Shaping a nanobody against a bacterial RelE/StbE toxin

The target is a bacterial type II toxin-antitoxin mRNA interferase of the RelE/StbE family: MSLRWTRTALADLDAIFAAIAQDRPRAAERVIMALLSLGGGLLRHPRQGRPGRLHQTRELAAPRLPYVIVYALSPSLIDVETDVTILRVVHGAMRWPPEVPPQ

The starting binder is a nanobody: EVQLVESGGGLVQPGGSLRLSCAASGSFRIIIYKAWYRQAPGKGRELVAGIFIRGTTYYADSVKGRFTISRDNAKNTLYLQMNSLRPEDTAVYYCAFLELLDGDEGVKLYWGQGTLVTVSS

The predicted pose of the binder on its target:
């Protein structure tokens, strides 16, 4: 079983840090630590998030923060365990998923 | 285990420059955030400058335009170029690295021991 943060998810964390740190740098630090710890807990409890709005994803809302971790589960190629991929960290007020033309 | 060692502090006159280095040693996975903090006598520790894994930087208003944070990821070294130093920049400067861990631990924050910068006539 493994946990991985995509480049996009890390970019989301960068943006969250930058937005908060302009006025409250220590709070920005605490928020980032909380989000990373929450995401790390998905190895222990990979199904704790709810089924996500985007197909084949799951969403884990941060308990006291306005953020949602969007992630996916996949079978491990090495063993029968589940791999966790954190895809995005989005603000609860953000429109998610992004609009996609009808297919 | 990560160990951080700062260097480059010292006594400098107002308007002078110093370059701080923070060398990281030991075994780490991914360092997602690196920063310089400082603590002046009788004050709390404050964030001076930070750099995230993808290169986004932050500077405290009091140092913008005078200080530059940079890194060498191959050497696991963080730098702070301090120009146009003022007496109010006098402090012990600390580097900090935030490591992203696998598993339930999530993250780990490492601190150096600090290097003293004194700006005085």
């Amino acid at each position: 079983m493994s946990l991985r943060w995509t480049r996009t998810a890390l970019a989301d964390l960068d943006a969250i840090f930058a937005a908060i740190a302009q006025d409250r740098p220590r709070a920005a630090e605490r928020v980032i630590m909380a989000l990373l710890s929450l995401g790390g807990g998905l190895l222990r409890h990979p199904r704790q998030g709810r089924p996500g709005r985007l197909h084949q994803t799951r969403e884990l809302a941060a308990p006291r923060l306005p953020y949602v971790i969007v992630y996916a589960l996949s079978p491990s190629l090495i063993d029968v365990e589940t791999d966790v991929t954190i895809l995005r960290v989005v603000h609860g007020a953000m429109r998610w998923p992004p609009e996609v033309p009808p297919q | 285990e990560v160990q951080l060692v700062e260097s480059g502090g010292g006594l400098v006159q107002p308007g002078g420059s110093l370059r701080l280095s923070c060398a990281a040693s030991g075994s780490f996975r991914i360092i997602i955030y690196k920063a310089w903090y400082r603590q002046a006598p009788g004050k709390g520790r404050e964030l001076v400058a930070g750099i995230f894994i993808r290169g986004t930087t932050y500077y405290a208003d009091s140092v913008k335009g005078r200080f530059t944070i940079s890194r060498d990821n191959a050497k696991n070294t963080l730098y702070l170029q301090m120009n146009s130093l003022r007496p109010e920049d006098t402090a012990v400067y600390y580097c900090a690295f935030l490591e992203l861990l696998d598993g339930d631990e999530g993250v780990k924050l490492y601190w150096g021991q600090g290097t003293l910068v004194t700006v005085s006539s």

The site is mostly helical, spanning target residues Leu10 to Arg44, with Leu3 and Trp5 contributed by a strand. It mixes hydrophobic side chains with charged ones. Residues are numbered sequentially along each chain, not by an antibody scheme. Every structure and binding outcome here is predicted, and none is measured. The starting nanobody, our first working design, cannot be placed on the target with confidence.

1. Consider changing the binder's phenylalanine 52 to tyrosine, in CDR2: does predicted binding drop? Yes, it drops. The substitution adds a hydroxyl to the ring, but neither version has a reliable pose, so contacts cannot explain the loss. We keep Phe52.

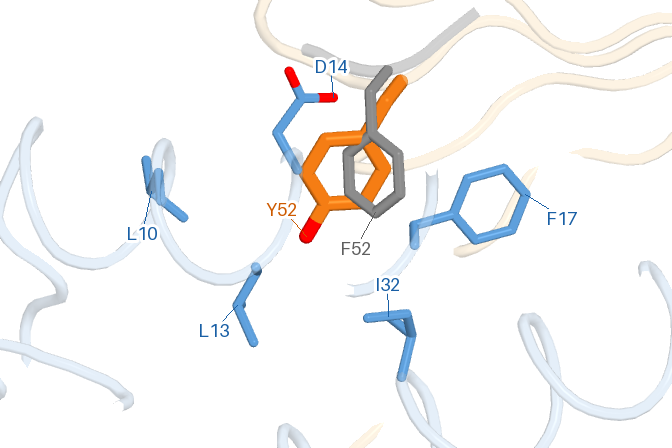
Phenylalanine 52 to tyrosine near target Leu10, Leu13, Asp14, Phe17 and Ile32, with the old side chain gray, the new one orange and target residues blue. These views use one predicted model apiece and draw its polar contacts as dashes; a bond that most other predictions lack is treated as absent in the text.

2. Does glycine 106 to serine, in CDR3, weaken or strengthen the modelled grip? Neither, it is essentially unchanged. Where the glycine version has no dependable placement, serine hydrogen-bonds to the backbone of target Leu36 and Ser37. Those bonds bring no clear advantage, and Gly106 stays.

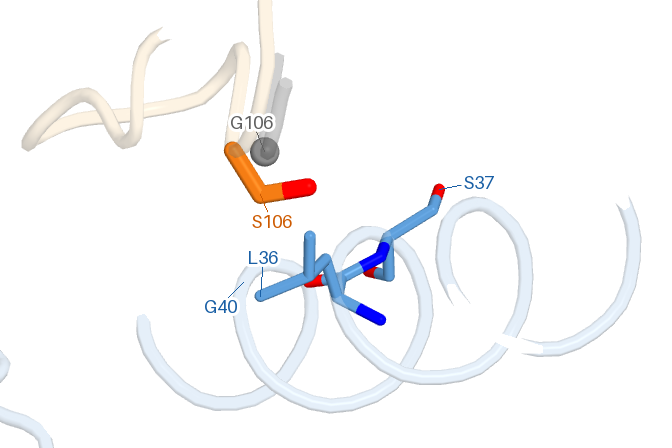
Glycine 106 to serine, with target Leu36, Ser37 and Gly40.

3. Is the variant with valine 107 to tyrosine, also in CDR3, a stronger binder? Yes, it is predicted to be far stronger. The valine version has no settled pose, whereas tyrosine lies against target Met33 and Leu36. A broad ring can cover hydrophobic surface that a short, branched side chain cannot reach, which may anchor the loop. This becomes the working design.

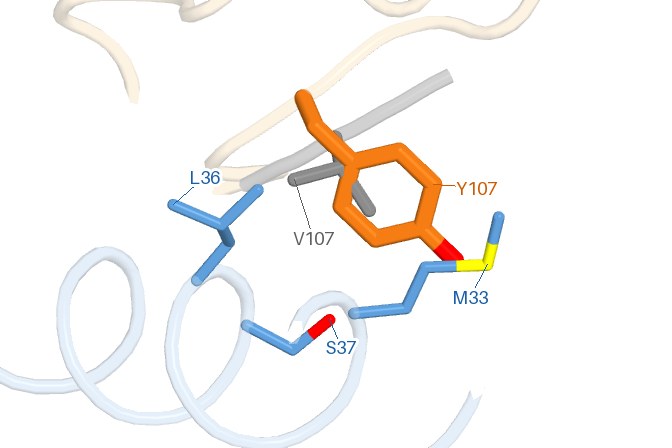
Valine 107 to tyrosine, with target Met33, Leu36 and Ser37.

4. Does tyrosine 107 to alanine sacrifice binding strength? Yes, a great deal in the prediction. Alanine still meets target Leu36 but loses Met33, and binder Arg54 now sits near the like-charged target Arg7. The missing ring is the likeliest cause, perhaps compounded by repulsion. Tyr107 stays.

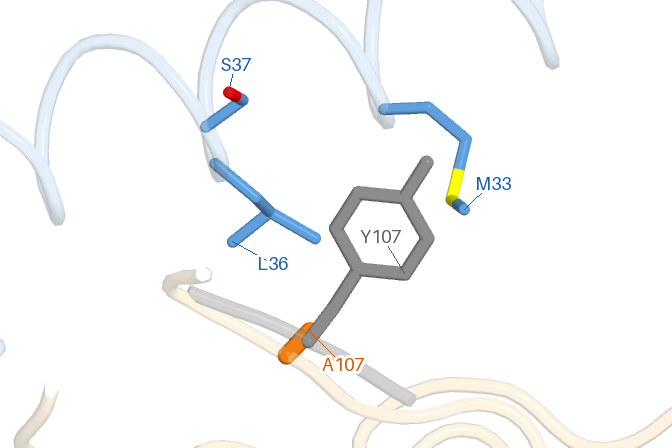
Tyrosine 107 to alanine, with target Met33, Leu36 and Ser37.

5. How would you describe the impact of tyrosine 58 to arginine, in CDR2? Strongly negative, by the prediction. Tyrosine rests on target Phe17, Ala21 and Pro25, and with arginine the binder has no trustworthy pose. A flexible, charged side chain probably makes a poor cover for this nonpolar patch. We retain Tyr58.

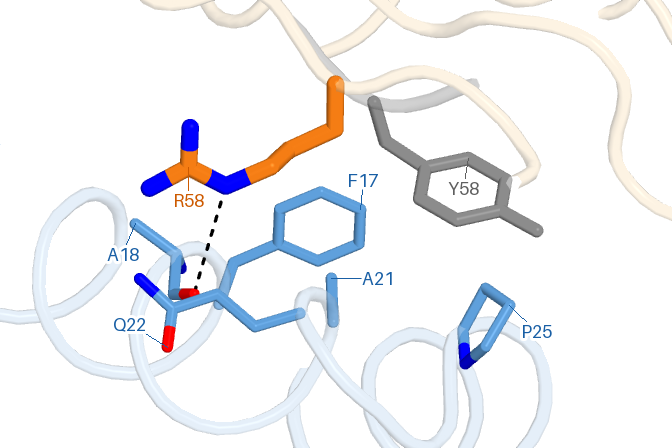
Tyrosine 58 to arginine, with target Phe17, Ala18, Ala21, Gln22 and Pro25.

6. Now judge glycine 106 to leucine: does computed binding drop? Yes, sharply. Glycine only grazes target Leu36 and Gly40, and leucine leaves the binder's placement uncertain. Since serine was tolerated, albeit in the starting design, the trouble may be too much bulk where the loop passes close to the target. Gly106 remains.

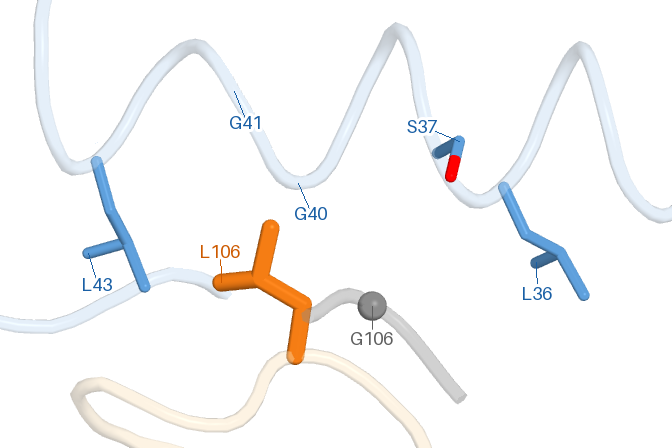
Glycine 106 to leucine, with target Leu36, Ser37, Gly40, Gly41 and Leu43.

7. With Tyr107 in place, does phenylalanine 52 to tyrosine weaken or strengthen the grip? It is predicted to weaken it greatly. This time we can see phenylalanine nestled among target Leu13, Asp14, Phe17 and Ile32, while the tyrosine variant has no reliable pose. This largely hydrophobic spot may lack room or a bonding partner for the hydroxyl. The working design is unchanged.

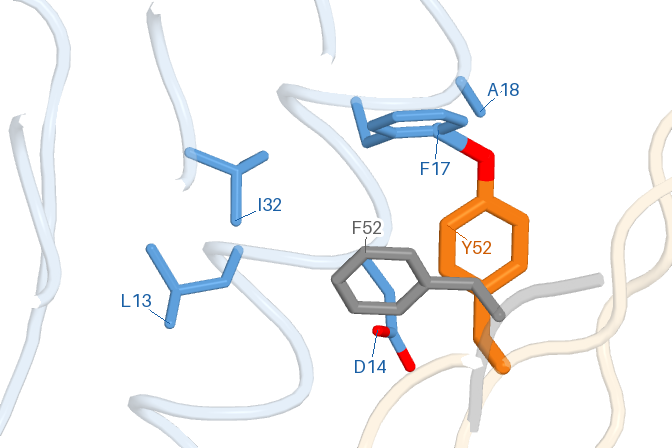
Phenylalanine 52 to tyrosine, with target Leu13, Asp14, Phe17, Ala18 and Ile32.

8. Does leucine 100 to threonine, in CDR3, make a stronger binder? No, a far weaker one is predicted. Leucine presses against target Trp5, but threonine loses that contact and merely brushes Leu36. Shorter and more polar, it seems unable to reach the tryptophan ring. We keep Leu100.

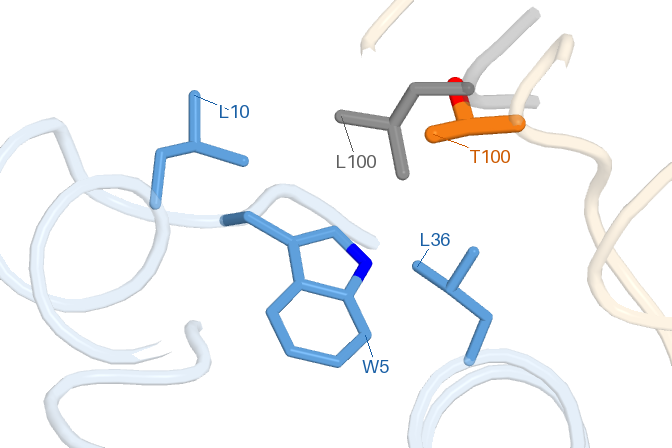
Leucine 100 to threonine, with target Trp5, Leu10 and Leu36.

9. Does tyrosine 107 to glycine sacrifice predicted strength? Yes, heavily. Tyrosine's packing against target Met33 and Leu36 dwindles to a faint touch. Glycine may also loosen the loop, but the similar result with alanine points to lost side-chain coverage. Tyr107 is retained.

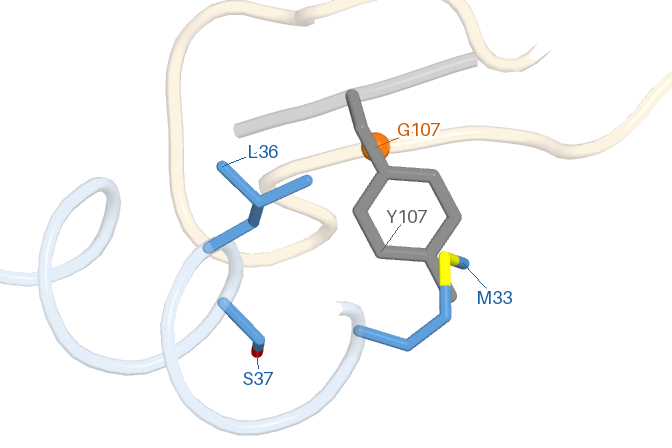
Tyrosine 107 to glycine, with target Met33, Leu36 and Ser37.

10. What is the impact of phenylalanine 52 to leucine? Positive, according to the prediction. Leucine keeps target Asp14 and Phe17, gives up Leu13 and Ile32, and picks up Ala18. Elsewhere, binder Ile30 reaches target Leu10, while binder Ile32 leaves target Leu36 and binder Thr56 loses its hydrogen bond to Asp14. With such mixed changes, the contacts do not settle the reason, though a smaller nonpolar side chain may seat more easily than either ring. Leu52 joins Tyr107 in the working design.

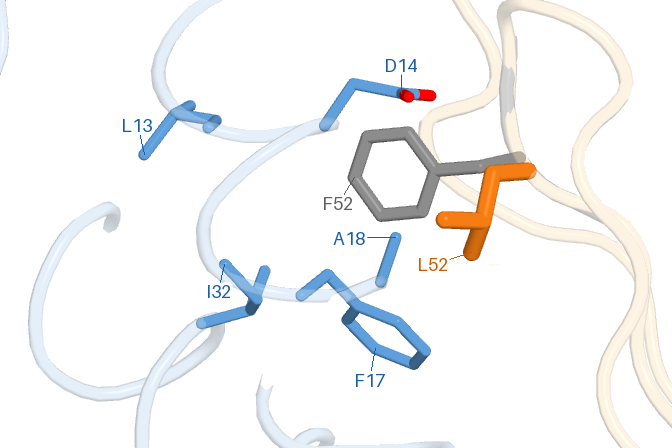
Phenylalanine 52 to leucine, with target Leu13, Asp14, Phe17, Ala18 and Ile32.

11. Judge tyrosine 107 to arginine: does modelled binding drop? Yes, steeply. Tyrosine's contacts with target Met33 and Leu36 give way to an uncertain pose. Arginine is long, so size alone appears insufficient, and this hydrophobic patch probably prefers a broad, uncharged surface. Tyr107 stays.

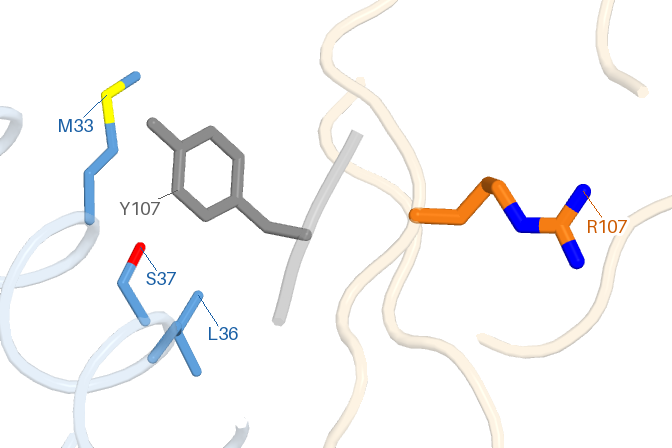
Tyrosine 107 to arginine, laid onto the earlier design's pose, with target Met33, Leu36 and Ser37.

12. Does tyrosine 58 to histidine weaken or strengthen the predicted grip? It weakens it greatly. Histidine touches the same target residues, Phe17, Ala21 and Pro25. Binder Ile32 regains target Leu36 and binder Tyr33 hydrogen-bonds to Glu29, but binder Ile30 and Leu52 lose target Leu10 and Ala18, respectively. These trades do not obviously explain so large a loss, although the smaller, more polar ring may cover the patch less well. We keep Tyr58.

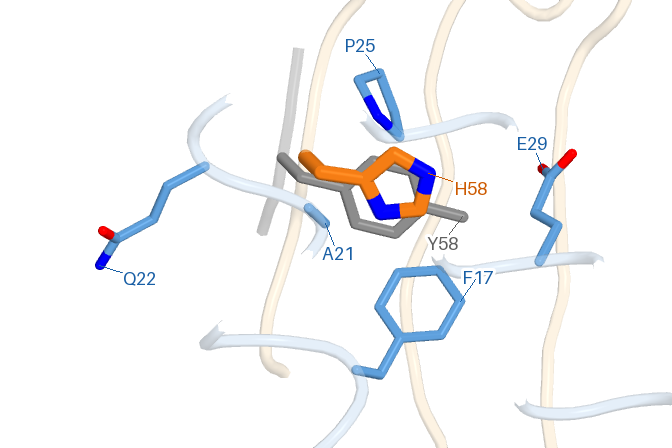
Tyrosine 58 to histidine, with target Phe17, Ala21, Gln22, Pro25 and Glu29.

13. Is the variant with leucine 100 to phenylalanine a stronger binder? No, it is computed to be much weaker. Leucine fits against target Trp5, whereas phenylalanine leaves no dependable pose. Two aromatic rings might seem natural partners, but taken with threonine, this suggests that the spot needs a particular size and shape as well as a nonpolar surface. Leu100 remains.

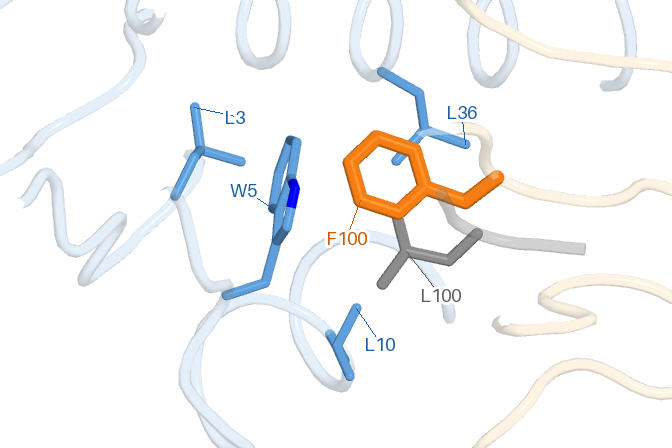
Leucine 100 to phenylalanine, with target Leu3, Trp5, Leu10 and Leu36.

14. Does tyrosine 58 to leucine sacrifice strength? Yes, the predicted loss is large. Leucine still meets target Phe17, Ala21 and Pro25. The surrounding contacts shift as they did with histidine, and binder Thr56 also regains its hydrogen bond to target Asp14. Again the contacts alone do not explain the result. Arginine, histidine and leucine all fall short, suggesting that tyrosine's full shape matters, and it stays.

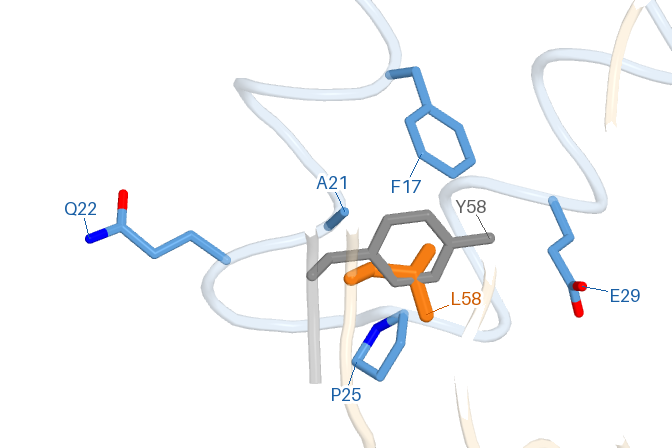
Tyrosine 58 to leucine, with target Phe17, Ala21, Gln22, Pro25 and Glu29.

15. How would you describe the effect of isoleucine 53 to arginine, in CDR2? Positive, in the model. Isoleucine simply rests against the acidic target Asp14, while arginine forms a salt bridge with it and packs against Leu10. Binder Arg54 also gains a salt bridge to Asp14, and binder Asp104 meets target Leu43, although binder Ile30 and Leu52 lose Leu10 and Asp14, respectively. Pairing opposite charges plausibly outweighs those losses. Arg53 enters the working design.

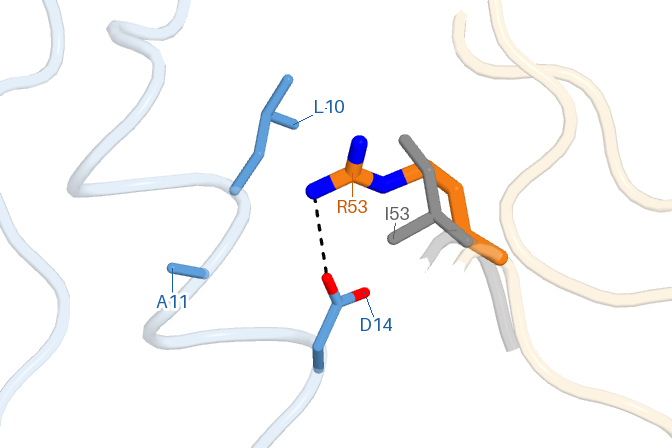
Isoleucine 53 to arginine, with target Leu10, Ala11 and Asp14.

16. Judge tyrosine 33 to aspartate, in CDR1: does predicted binding drop? Yes, by a wide margin. Tyrosine lies against target Phe17 and Glu29, and the aspartate variant cannot be placed with confidence. Removing the ring and bringing a negative charge near Glu29 could both contribute. We keep Tyr33.

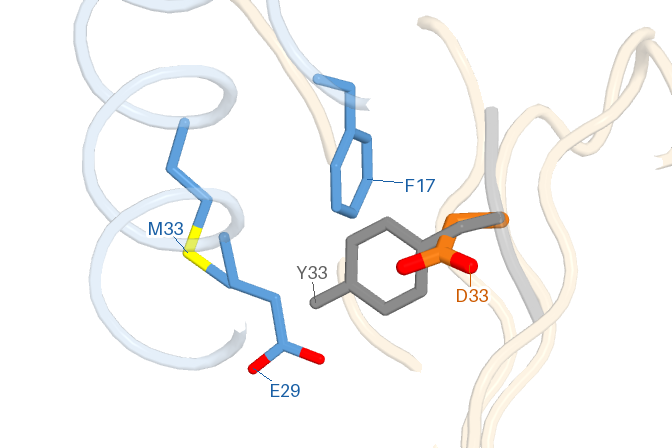
Tyrosine 33 to aspartate, laid onto the earlier design's pose, with target Phe17, Glu29 and Met33.

The best design overall comes from step 15 and carries valine 107 to tyrosine, phenylalanine 52 to leucine and isoleucine 53 to arginine. It has a confidently modelled interface and is predicted to bind far better than the start: EVQLVESGGGLVQPGGSLRLSCAASGSFRIIIYKAWYRQAPGKGRELVAGILRRGTTYYADSVKGRFTISRDNAKNTLYLQMNSLRPEDTAVYYCAFLELLDGDEGYKLYWGQGTLVTVSS

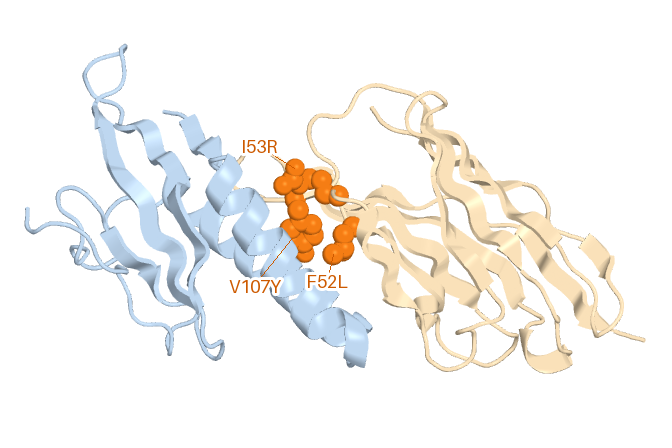
The final complex, with the target pale blue, the binder pale orange and the side chains that differ from the start as orange spheres.

So what does this target want? The predictions favor well-fitted cover for its hydrophobic patches. Binder Tyr107, the largest single gain, covers target Met33 and Leu36. Binder Tyr33, Leu52 and Tyr58 gather around target Phe17, with Tyr58 also hydrogen-bonding to Glu29 in the final model, and binder Leu100 fits against target Trp5. At target Asp14, the predictions favor positive charge, supplied by binder Arg53 and Arg54.

Other modelled contacts are untested by substitution. Binder Asp104 forms a salt bridge with target Arg44, binder Leu98 meets target Met33, and the backbone of binder Thr57 hydrogen-bonds to target Gln22. From the framework, Tyr37 hydrogen-bonds to target Glu29, and Leu47 lies against Pro25, Arg26 and Glu29.

On the binder, the predictions argue against shrinking Tyr107, putting charge at 33, 58 or 107, adding bulk at 106 or using tyrosine at 52. They also disfavor histidine or leucine at 58 and threonine or phenylalanine at 100. What they favor is a side chain that matches its patch in both shape and chemistry, since merely touching the same target residues is not enough.